Side-chain replacements in an antibody Fv directed at a bacterial DUF86 domain-containing protein

The binder covered a largely helical surface of a bacterial DUF86 domain-containing protein, formed by segments near the two ends of the target sequence. This surface mixed basic, acidic and hydrophobic side chains. All structures and binding effects described here came from computation, and none was measured.

Target sequence: MSSKPRKWKFRLRHVLEAIDRIEAYTSGLTVDQMAADRQRLDAVVWNLTVIGEAVRHIPDTVVSSYPEVPWSQMRGIRNRIVHEYDRLDTDIIWNVVQNELPPLIPVLQRILLEAAE

Starting Fv: VH: DVQLQESGPSLVKPSQTLSLTCSVTGDSDDDDLWSWIRKFPGNRLEYMGYVEYDGSANYNPSLKSRISITRDTSKNQYYLDLNSVTTEDTATYYCANTEIRYWGQGTLVTVSA VL: DIVLTQSPATLSVTPGNSVSLSCRASQSVGDLLHWYQQKSHESPRLLIKFASTLLSGIPSRFSGSGSGTDFTLSINSVETEDFGMYFCQQNLRTNPTFGGGTKLEIK

Predicted complex (target, then binder):
């Protein structure tokens, strides 16, 4: 017995929380160290899918109000990190983690603070 | 406008559980979440955490073994439980929205034998 | 945790003079640095968001500057109503942290 709220702010909080978890899992590592620990890699991948799923539920009105956010790239994270035969591309995962996720934090925090006004 | 009101005991004995309520009234958005923040006697502020709509917790790592934040959606109330308190938990406790824009008036809780 | 170090801890000023309060972060927070004022027996009030954006209703004598790790709150021509505590706060992560505060008091 569950209901999904029609709200969108908690979706952005889920994205931010997932980014924080990924940072905690990968801080101080190399890509090879991340990839060698299968449990860690699986946890990173799970949180990447959490991000993609959360963004899929953001209303079009919010998406159009903040065009500076790469919404389509975020929604497509799952497809971007998986090769044929459902093999993980650890270099793409590493690039997303290191280069694509950190710049999202200030933008998403700004959206949330502005919406609270 | 949104109104935040903290309530609960002002005196708690060491080793007991500190329990506070944040009542949210006015034009709150159901998408809003409310957090707990405390201010120690030396003016140090500490963010304590919040609980998401789905029940998942986001706690300050320094408190995660002792803190529980829960909510009653029908009453729009948020509850702080801090277990095993010591005199170092003496502080003014505030509720605030998760973005830290709006604050309650605060309630002083003294932990003393 | 991202540590915010505020200086000075106490700043004594004669009304009419100008002051600057410093906040330094242990790592870059971009512009995700916010300033609060707390007067005696009151709750904190947000003054400046995103390092330099003044909230509506805050007097124009307040201003903020900086980015990354070094931030400044300036008050031009301090008024008696400005005395109290000033805190910086960052929210780069989901566990926000606050600086230790600067007490602004009358000289």
């Amino acid at each position: 017995m569950s209901s999904k709220p029609r709200k969108w702010k908690f979706r952005l909080r889920h994205v931010l929380e997932a980014i924080d978890r990924i940072e905690a899992y990968t801080s101080g590592l190399t890509v090879d160290q991340m990839a060698a620990d299968r449990q860690r890699l699986d946890a990173v991948v799970w949180n990447l899918t959490v991000i993609g799923e959360a963004v899929r539920h953001i209303p079009d009105t919010v998406v159009s109000s903040y065009p500076e956010v790469p919404w389509s790239q975020m929604r497509g994270i799952r497809n971007r990190i998986v090769h044929e035969y459902d093999r993980l591309d650890t270099d793409i995962i590493w690039n997303v983690v290191q280069n694509e996720l950190p710049p999202l934090i200030p933008v998403l925090q700004r959206i949330l603070l502005e919406a609270a006004e | 406008d949104v109104q935040l009101q903290e309530s609960g005991p002002s005196l708690v004995k060491p080793s007991q559980t500190l329990s506070l309520t944040c009542s949210v009234t006015g034009d709150s958005d159901d998408d809003d979440l409310w957090s707990w923040i405390r201010k120690f006697p030396g003016n140090r502020l500490e963010y304590m955490g919040y609980v998401e709509y789905d029940g998942s917790a986001n706690y300050n790592p320094s408190l995660k073994s002792r803190i529980s934040i829960t909510r009653d959606t029908s009453k729009n109330q948020y509850y702080l439980d801090l277990n095993s308190v010591t005199t170092e938990d003496t502080a003014t406790y505030y509720c605030a929205n998760t973005e830290i824009r709006y604050w309650g008036q605060g309630t002083l809780v003294t932990v003393s034998a | 945790d991202i540590v915010l170090t505020q200086s000075p801890a106490t700043l004594s000023v004669t009304p009419g003079n100008s002051v600057s309060l410093s906040c330094r972060a242990s790592q870059s927070v971009g512009d995700l640095l916010h300033w609060y004022q707390q007067k005696s027996h009151e709750s904190p009030r947000l003054l400046i968001k995103f390092a330099s954006t003044l909230l509506s209703g805050i007097p124009s004598r307040f201003s903020g500057s900086g980015s990354g790790t070094d931030f400044t709150l300036s008050i031009n021509s301090v008024e008696t109503e400005d005395f109290g505590m000033y805190f910086c706060q960052q929210n780069l992560r989901t566990n926000p942290t606050f600086g230790g505060g600067t007490k602004l008091e009358i000289k």

HC and LC mark residues of the binder's heavy and light chains, numbered sequentially along each chain, and residues without either prefix belong to the target. Each trial was built on, and compared with, the best design so far.

Trial 1. HC Leu33→Gln replaced a CDR-H1 residue that lay against Arg13. The replacement made for an essentially unchanged binder in the prediction and was not kept. Glutamine also rested on Arg13, while HC Glu99 gained a salt bridge to that arginine and HC Tyr53 reached Lys7. The contact apparently did not require a purely hydrophobic side chain.

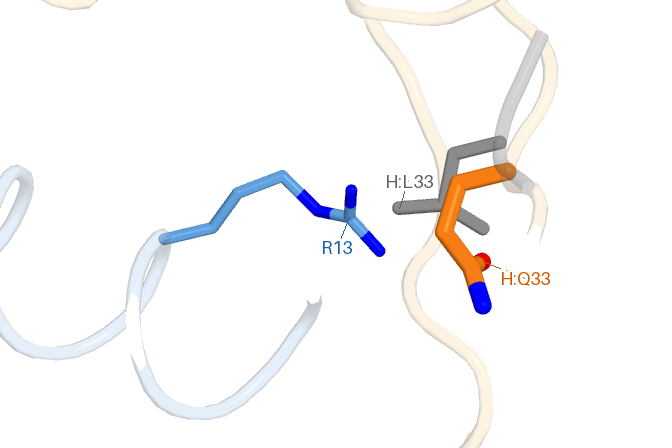
HC Leu33→Gln beside Arg13, with the old side chain in gray, the new one in orange and target residues in blue. Here and below, any dashes link polar atoms that lie close in one sampled model; the discussion ignores those that don't recur across predictions.

Trial 2. LC Leu32→Lys altered a CDR-L1 residue in contact with Pro106 and Gln109. As far as predicted binding went, the replacement was strongly detrimental, and it was discarded. The complex could not be modelled reliably, so the lysine's contacts were unknown. A long, positively charged side chain may have been a poor fit for this uncharged spot near Arg110.

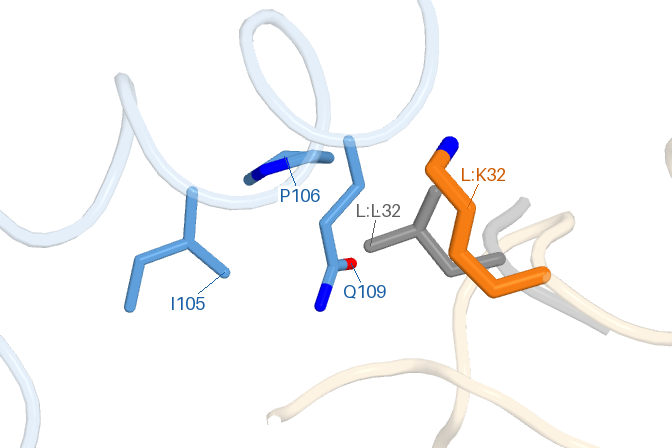
LC Leu32→Lys with target Ile105, Pro106 and Gln109.

Trial 3. HC Glu52→Asn changed a CDR-H2 residue that touched Arg13 and His14 and formed a salt bridge with the arginine, while lying close to the like-charged Glu17. The variant was computed to be affinity-enhancing and became the best design so far. Asparagine donated a hydrogen bond to Glu17, and contacts appeared from HC Leu33 to Phe10, HC Tyr53 to Lys7 and HC Thr98 to Arg13. Turning a repulsion into a hydrogen bond probably outweighed the lost salt bridge.

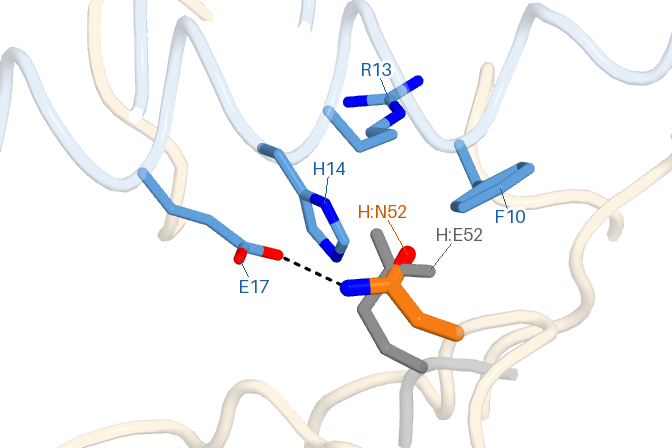
HC Glu52→Asn with target Phe10, Arg13, His14 and Glu17.

Trial 4. HC Asn52→Glu was combined with HC Thr98→Gln in CDR-H3. The asparagine had bonded to Glu17, and the threonine had leaned on Arg13. The pair lowered predicted affinity sharply and was rejected. HC Gln98 still touched Arg13, and HC Glu52 recovered its salt bridge there but again sat near Glu17. In light of trial 3, the restored repulsion probably contributed, although the glutamine's share could not be separated.

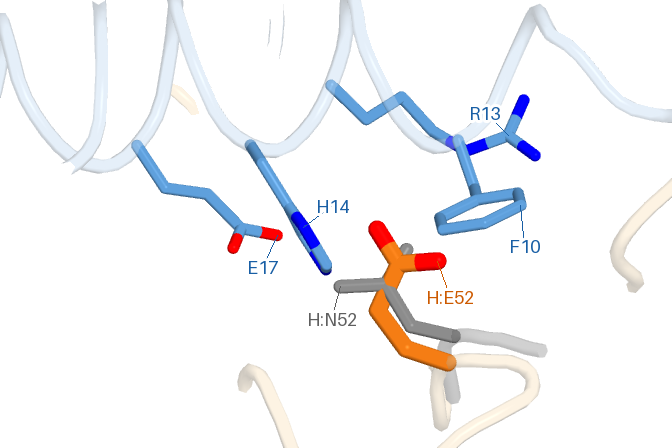
HC Asn52→Glu with target Phe10, Arg13, His14 and Glu17.

Trial 5. HC Asp30→Glu lengthened a CDR-H1 side chain that formed a salt bridge with Lys7. The modelled result was a binder of about the same strength, so aspartate stayed. Glutamate paired with Lys4 as well as Lys7. Salt bridges to flexible, exposed lysines are often worth little, which could explain the lack of benefit.

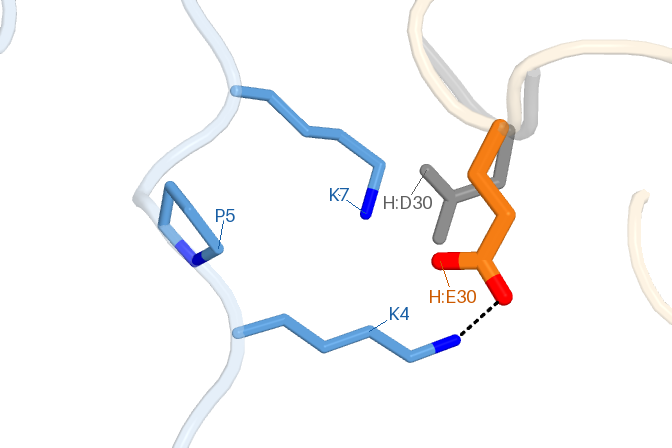
HC Asp30→Glu with target Lys4, Pro5 and Lys7.

Trial 6. HC Asp31→Val was made together with LC Phe50→Gln in CDR-L2. The aspartate had nestled against Lys7, Trp8 and Lys9, hydrogen bonding to the backbone of the last two, and the phenylalanine had covered Arg110 and Leu113. For computed binding, the combination was highly detrimental, and it was dropped. LC Gln50 retained both neighbours, whereas HC Val31 touched only Arg6. A valine side chain cannot accept hydrogen bonds, so losing the hold on the target backbone was a likely cause, though neither replacement was tested alone.

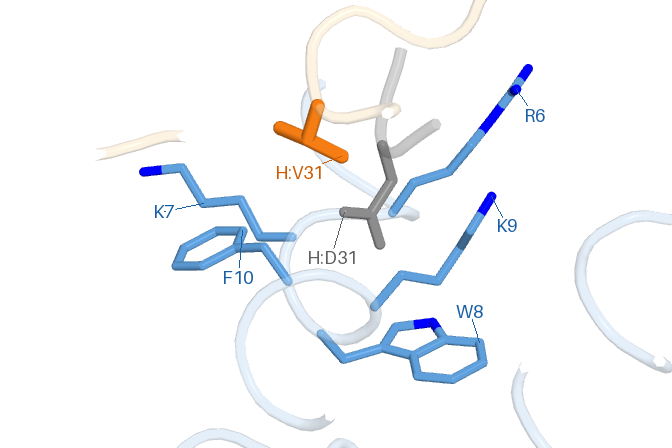
HC Asp31→Val with target Arg6, Lys7, Trp8, Lys9 and Phe10.

Trial 7. HC Arg101→Lys and HC Tyr102→Arg changed the end of CDR-H3. The arginine had grazed Leu113 and Ala116, and the tyrosine had hydrogen bonded to the Ala116 backbone. The variant was predicted to be affinity-neutral and was not adopted. HC Lys101 lay against Glu117, and HC Arg102 only brushed Ala116. These contacts at the target's C terminus seemed peripheral, or else their changes offset each other.

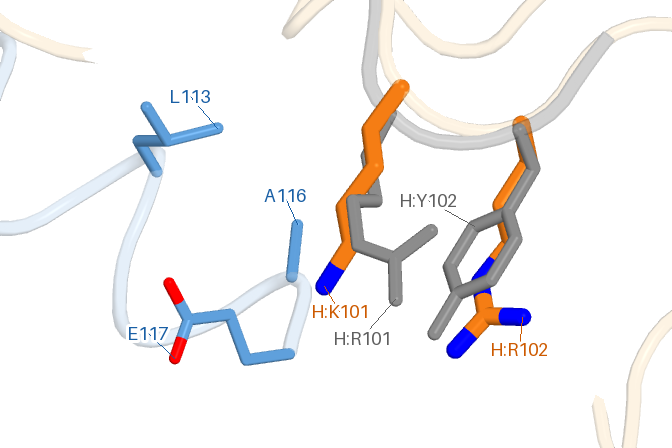
HC Arg101→Lys and HC Tyr102→Arg with target Leu113, Ala116 and Glu117.

Trial 8. HC Ser56→Ala, at a CDR-H2 position in marginal contact with His14, accompanied LC Phe50→Ile, at the ring covering Arg110 and Leu113. Together they left modelled affinity about where it was, and neither was retained. The alanine skimmed Glu17, and the isoleucine kept Leu113 but lost Arg110. HC Asn52 gained a hydrogen bond to the Phe10 backbone. An aliphatic contact with Leu113 may have sufficed, unless the heavy-chain adjustments masked a loss.

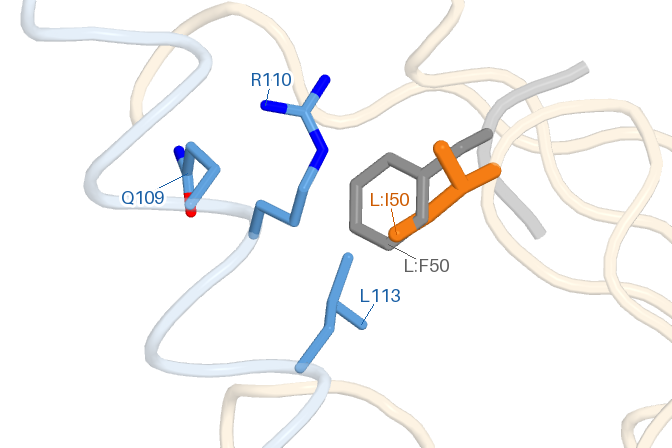
LC Phe50→Ile with target Gln109, Arg110 and Leu113.

Trial 9. HC Tyr53→Trp and HC Asp54→Glu enlarged adjacent CDR-H2 residues. The tyrosine had rested on Lys7 and Phe10, and the aspartate had hydrogen bonded to His14. The pair made for a much worse predicted binder and was set aside. Tryptophan kept the tyrosine's partners, but glutamate lay against Phe10 without bonding to His14, and the bond from HC Asn52 to Glu17 disappeared. The added bulk may have pushed the loop out of its hydrogen-bonding position.

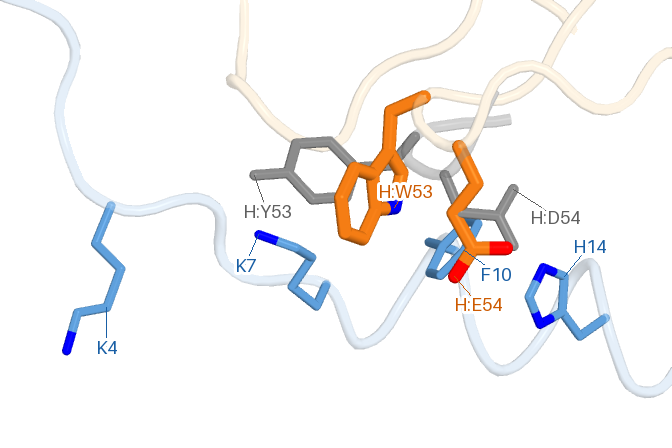
HC Tyr53→Trp and HC Asp54→Glu with target Lys7, Phe10 and His14.

Trial 10. LC Leu32→Tyr put an aromatic ring in place of the side chain touching Pro106 and Gln109. The replacement was computed to be very detrimental to binding, and leucine remained. Tyrosine held Pro106 but lost Gln109, while several heavy-chain contacts shifted. Taken with trial 2, this suggested a site suited to a compact, nonpolar side chain.

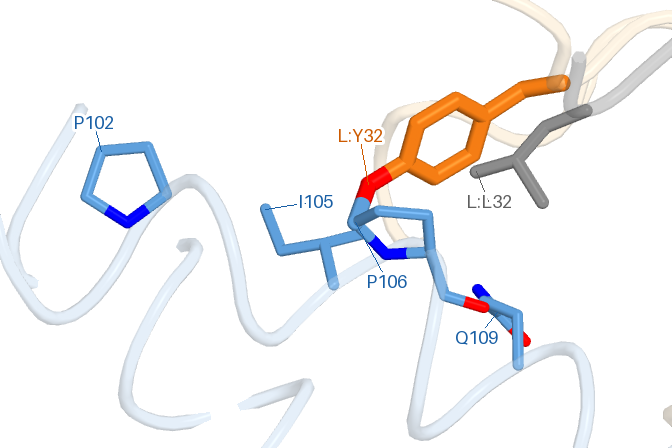
LC Leu32→Tyr with target Pro102, Ile105, Pro106 and Gln109.

Trial 11. LC His34→Leu changed a CDR-L1 residue at the fringe of Leu113, and LC Leu92→Asp changed a CDR-L3 residue that lay on Ile105. The variant was affinity-reducing in the prediction and was not carried forward. LC Leu34 remained marginal, while LC Asp92 left Ile105 and only grazed Gln109. Exchanging a hydrophobic contact for a carboxylate was the more obvious explanation, although the trial did not isolate it.

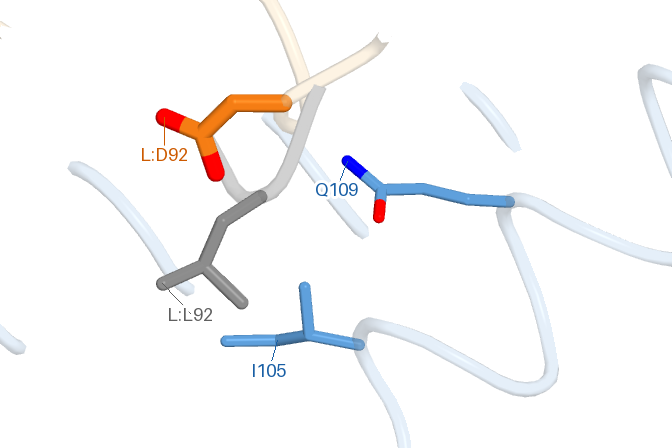
LC Leu92→Asp with target Ile105 and Gln109.

Trial 12. LC Thr53→Glu, at a CDR-L2 position without a persistent target contact, was paired with LC Leu92→Tyr, at the residue against Ile105. The replacements raised predicted affinity, and both entered the best design so far. Glutamate formed a salt bridge with Arg110, tyrosine preserved the Ile105 contact, and LC Leu32 now reached Ile105 too. The new charge pair, fuller burial of the isoleucine, or both could have supplied the gain.

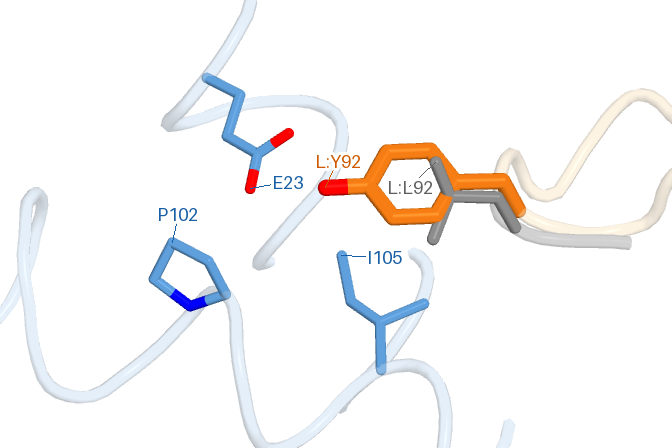
LC Leu92→Tyr with target Glu23, Pro102 and Ile105.

Trial 13. HC Tyr53→Lys was combined with HC Ser56→Ala. The tyrosine had contacted Lys7 and Phe10, and the serine had lightly touched His14. The combination made for a worse binder in the model and was rejected. HC Lys53 still met Phe10 but brought a positive charge near Lys7, and the alanine had no lasting contact. Because the same alanine had been tolerated within the pair in trial 8, repulsion and loss of the ring at HC position 53 were the likelier causes.

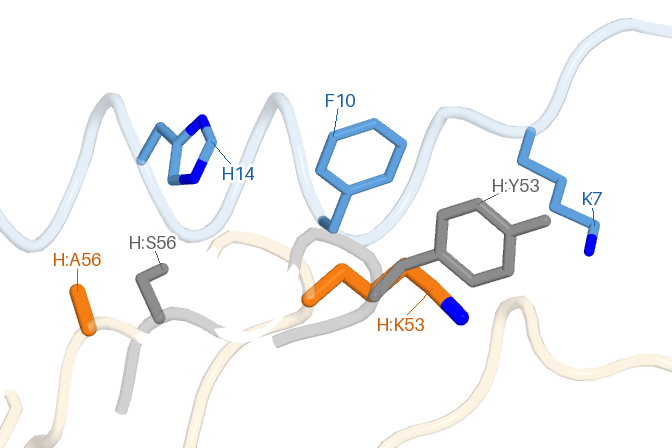
HC Tyr53→Lys and HC Ser56→Ala with target Lys7, Phe10 and His14.

Trial 14. LC Tyr92→Phe removed the hydroxyl from the ring lying on Ile105. With respect to predicted binding, the replacement was neutral, and tyrosine was retained. Phenylalanine made the same contact, which implied that the nonpolar surface mattered more than the hydroxyl.

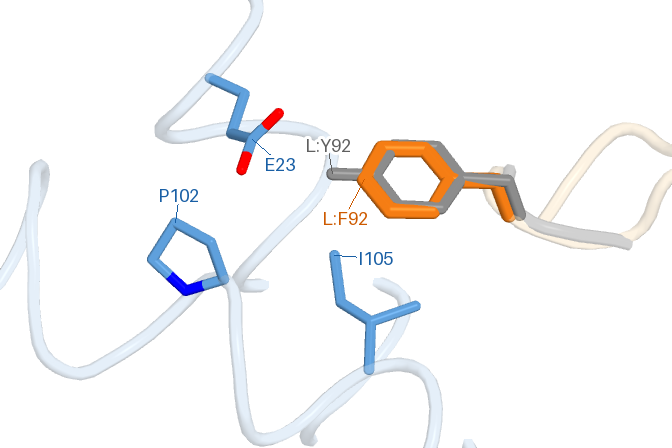
LC Tyr92→Phe with target Glu23, Pro102 and Ile105.

Trial 15. HC Asp54→Leu and HC Asn58→His were introduced in CDR-H2. The aspartate had touched Phe10 and bonded to His14, and the asparagine had lain against Glu17. The variant was modelled as strongly affinity-reducing and was discarded. Leucine found no stable partner, histidine only brushed Asp20, and HC Tyr53 lost Lys7. As in trial 9, the His14 bond vanished, suggesting that a short hydrogen-bond acceptor suited HC position 54, though both trials included another replacement.

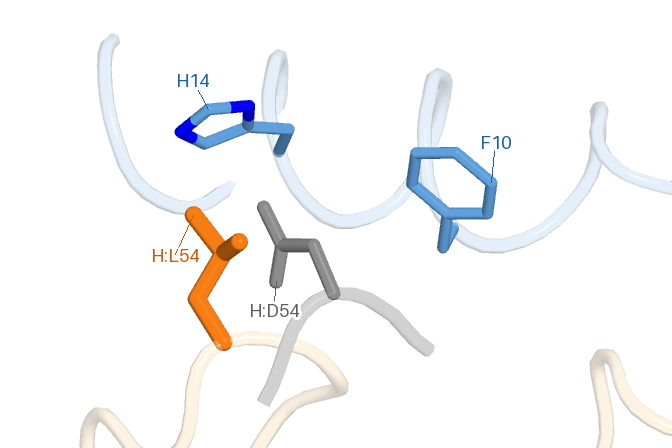
HC Asp54→Leu with target Phe10 and His14.

Trial 16. LC Leu32→Val and LC Thr94→Ser shortened side chains in CDR-L1 and CDR-L3. The leucine had contacted Ile105, Pro106 and Gln109, while the threonine had touched Leu16, Glu17 and Asp20 and hydrogen bonded to the last. The pair left computed affinity roughly unchanged and was not kept. Valine held Pro106 and Gln109, and serine preserved the backbone and side-chain bonds to Asp20. Other contacts lapsed, including the salt bridge from LC Asp31 to Arg110, but a compact hydrophobe and a hydroxyl apparently met the main needs of these sites.

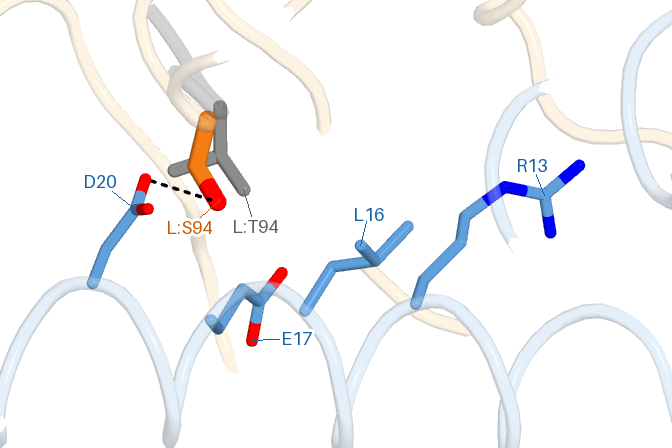
LC Thr94→Ser with target Leu16, Glu17 and Asp20.

Trial 17. LC Phe50→Leu replaced the ring over Arg110 and Leu113. The prediction was for an equivalent binder, so phenylalanine stayed. Leucine touched both residues, although LC Lys49 lost its contact with Leu113. In agreement with trial 8, this position did not appear to need an aromatic side chain.

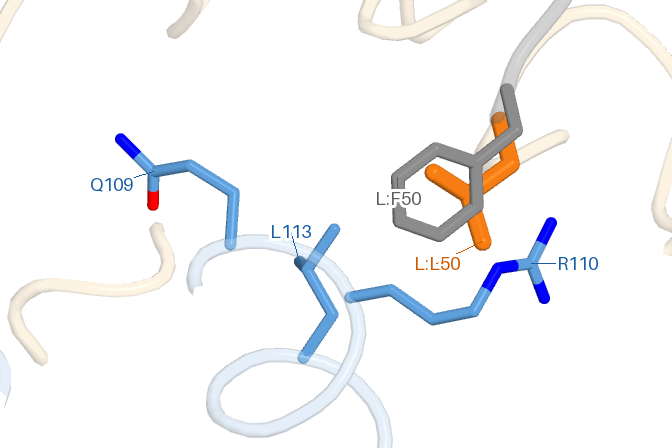
LC Phe50→Leu with target Gln109, Arg110 and Leu113.

Trial 18. HC Thr98→Gln was paired with LC Asn91→Ser in CDR-L3. The threonine had leaned on Arg13, and the asparagine had lain against Gln109, hydrogen bonding to it through both backbone and side chain. The combination was beneficial to predicted binding and was adopted. HC Gln98 now contacted Ala116, and LC Ser91 kept only the backbone bond to Gln109. HC Asp31 gained hydrogen bonds to the Phe10 backbone and to Arg13, while HC Glu99 and HC Tyr102 lost their hold on Ala116. These exchanges did not clearly explain the gain, and neither replacement could be credited alone. The result did suggest that glutamine was not in itself the problem in trial 4.

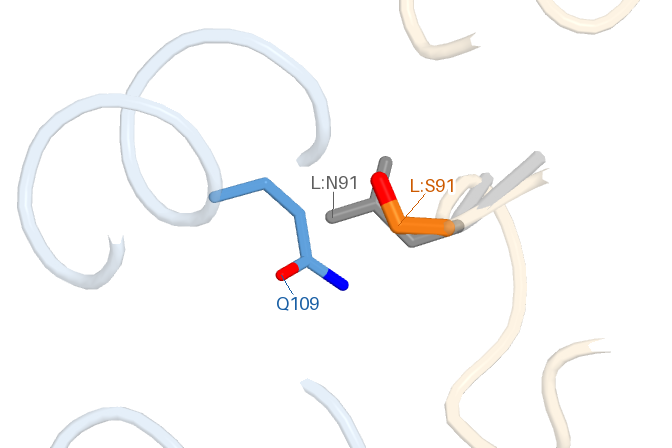
LC Asn91→Ser with target Gln109.

The design from trial 18 was the best overall. It carried HC Glu52→Asn, HC Thr98→Gln, LC Thr53→Glu, LC Asn91→Ser and LC Leu92→Tyr. It was predicted to bind far better than the starting Fv, and its interface was modelled with confidence.

Final Fv: VH: DVQLQESGPSLVKPSQTLSLTCSVTGDSDDDDLWSWIRKFPGNRLEYMGYVNYDGSANYNPSLKSRISITRDTSKNQYYLDLNSVTTEDTATYYCANQEIRYWGQGTLVTVSA VL: DIVLTQSPATLSVTPGNSVSLSCRASQSVGDLLHWYQQKSHESPRLLIKFASELLSGIPSRFSGSGSGTDFTLSINSVETEDFGMYFCQQSYRTNPTFGGGTKLEIK

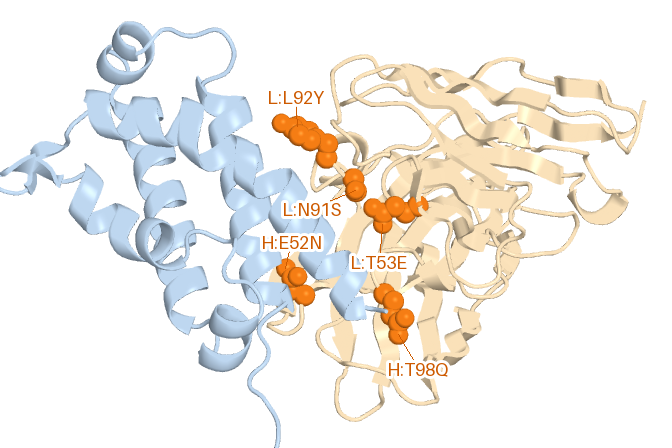
The whole final complex, with the target in pale blue, the binder in pale orange and side chains that differ from the start as orange spheres.

On the target's N-terminal segment, the predictions favored acidic CDR-H1 residues facing Lys7 and Lys9, with HC Asp31 bonding to the backbone from Trp8 to Phe10. The clearest single preference was for a neutral hydrogen-bond donor at HC position 52, beside Glu17. Paired replacements also supported keeping HC Tyr53 against Lys7 and Phe10, HC Asp54 at His14, and a small hydroxyl side chain at LC position 94 for Asp20.

On the C-terminal helix, the predictions favored nonpolar cover for Ile105, Pro106 and Leu113: a compact aliphatic residue at LC position 32, tyrosine or phenylalanine at LC position 92, and a hydrophobe, aromatic or not, at LC position 50. LC Glu53 opposite Arg110 was favored jointly with LC Tyr92, as was HC Gln98 with LC Ser91. The features to avoid, by the same predictions, were like charges beside Glu17 or Lys7, a carboxylate facing Ile105, lysine or tyrosine at LC position 32, and replacements that gave up the hydrogen bonds of HC Asp31 or HC Asp54.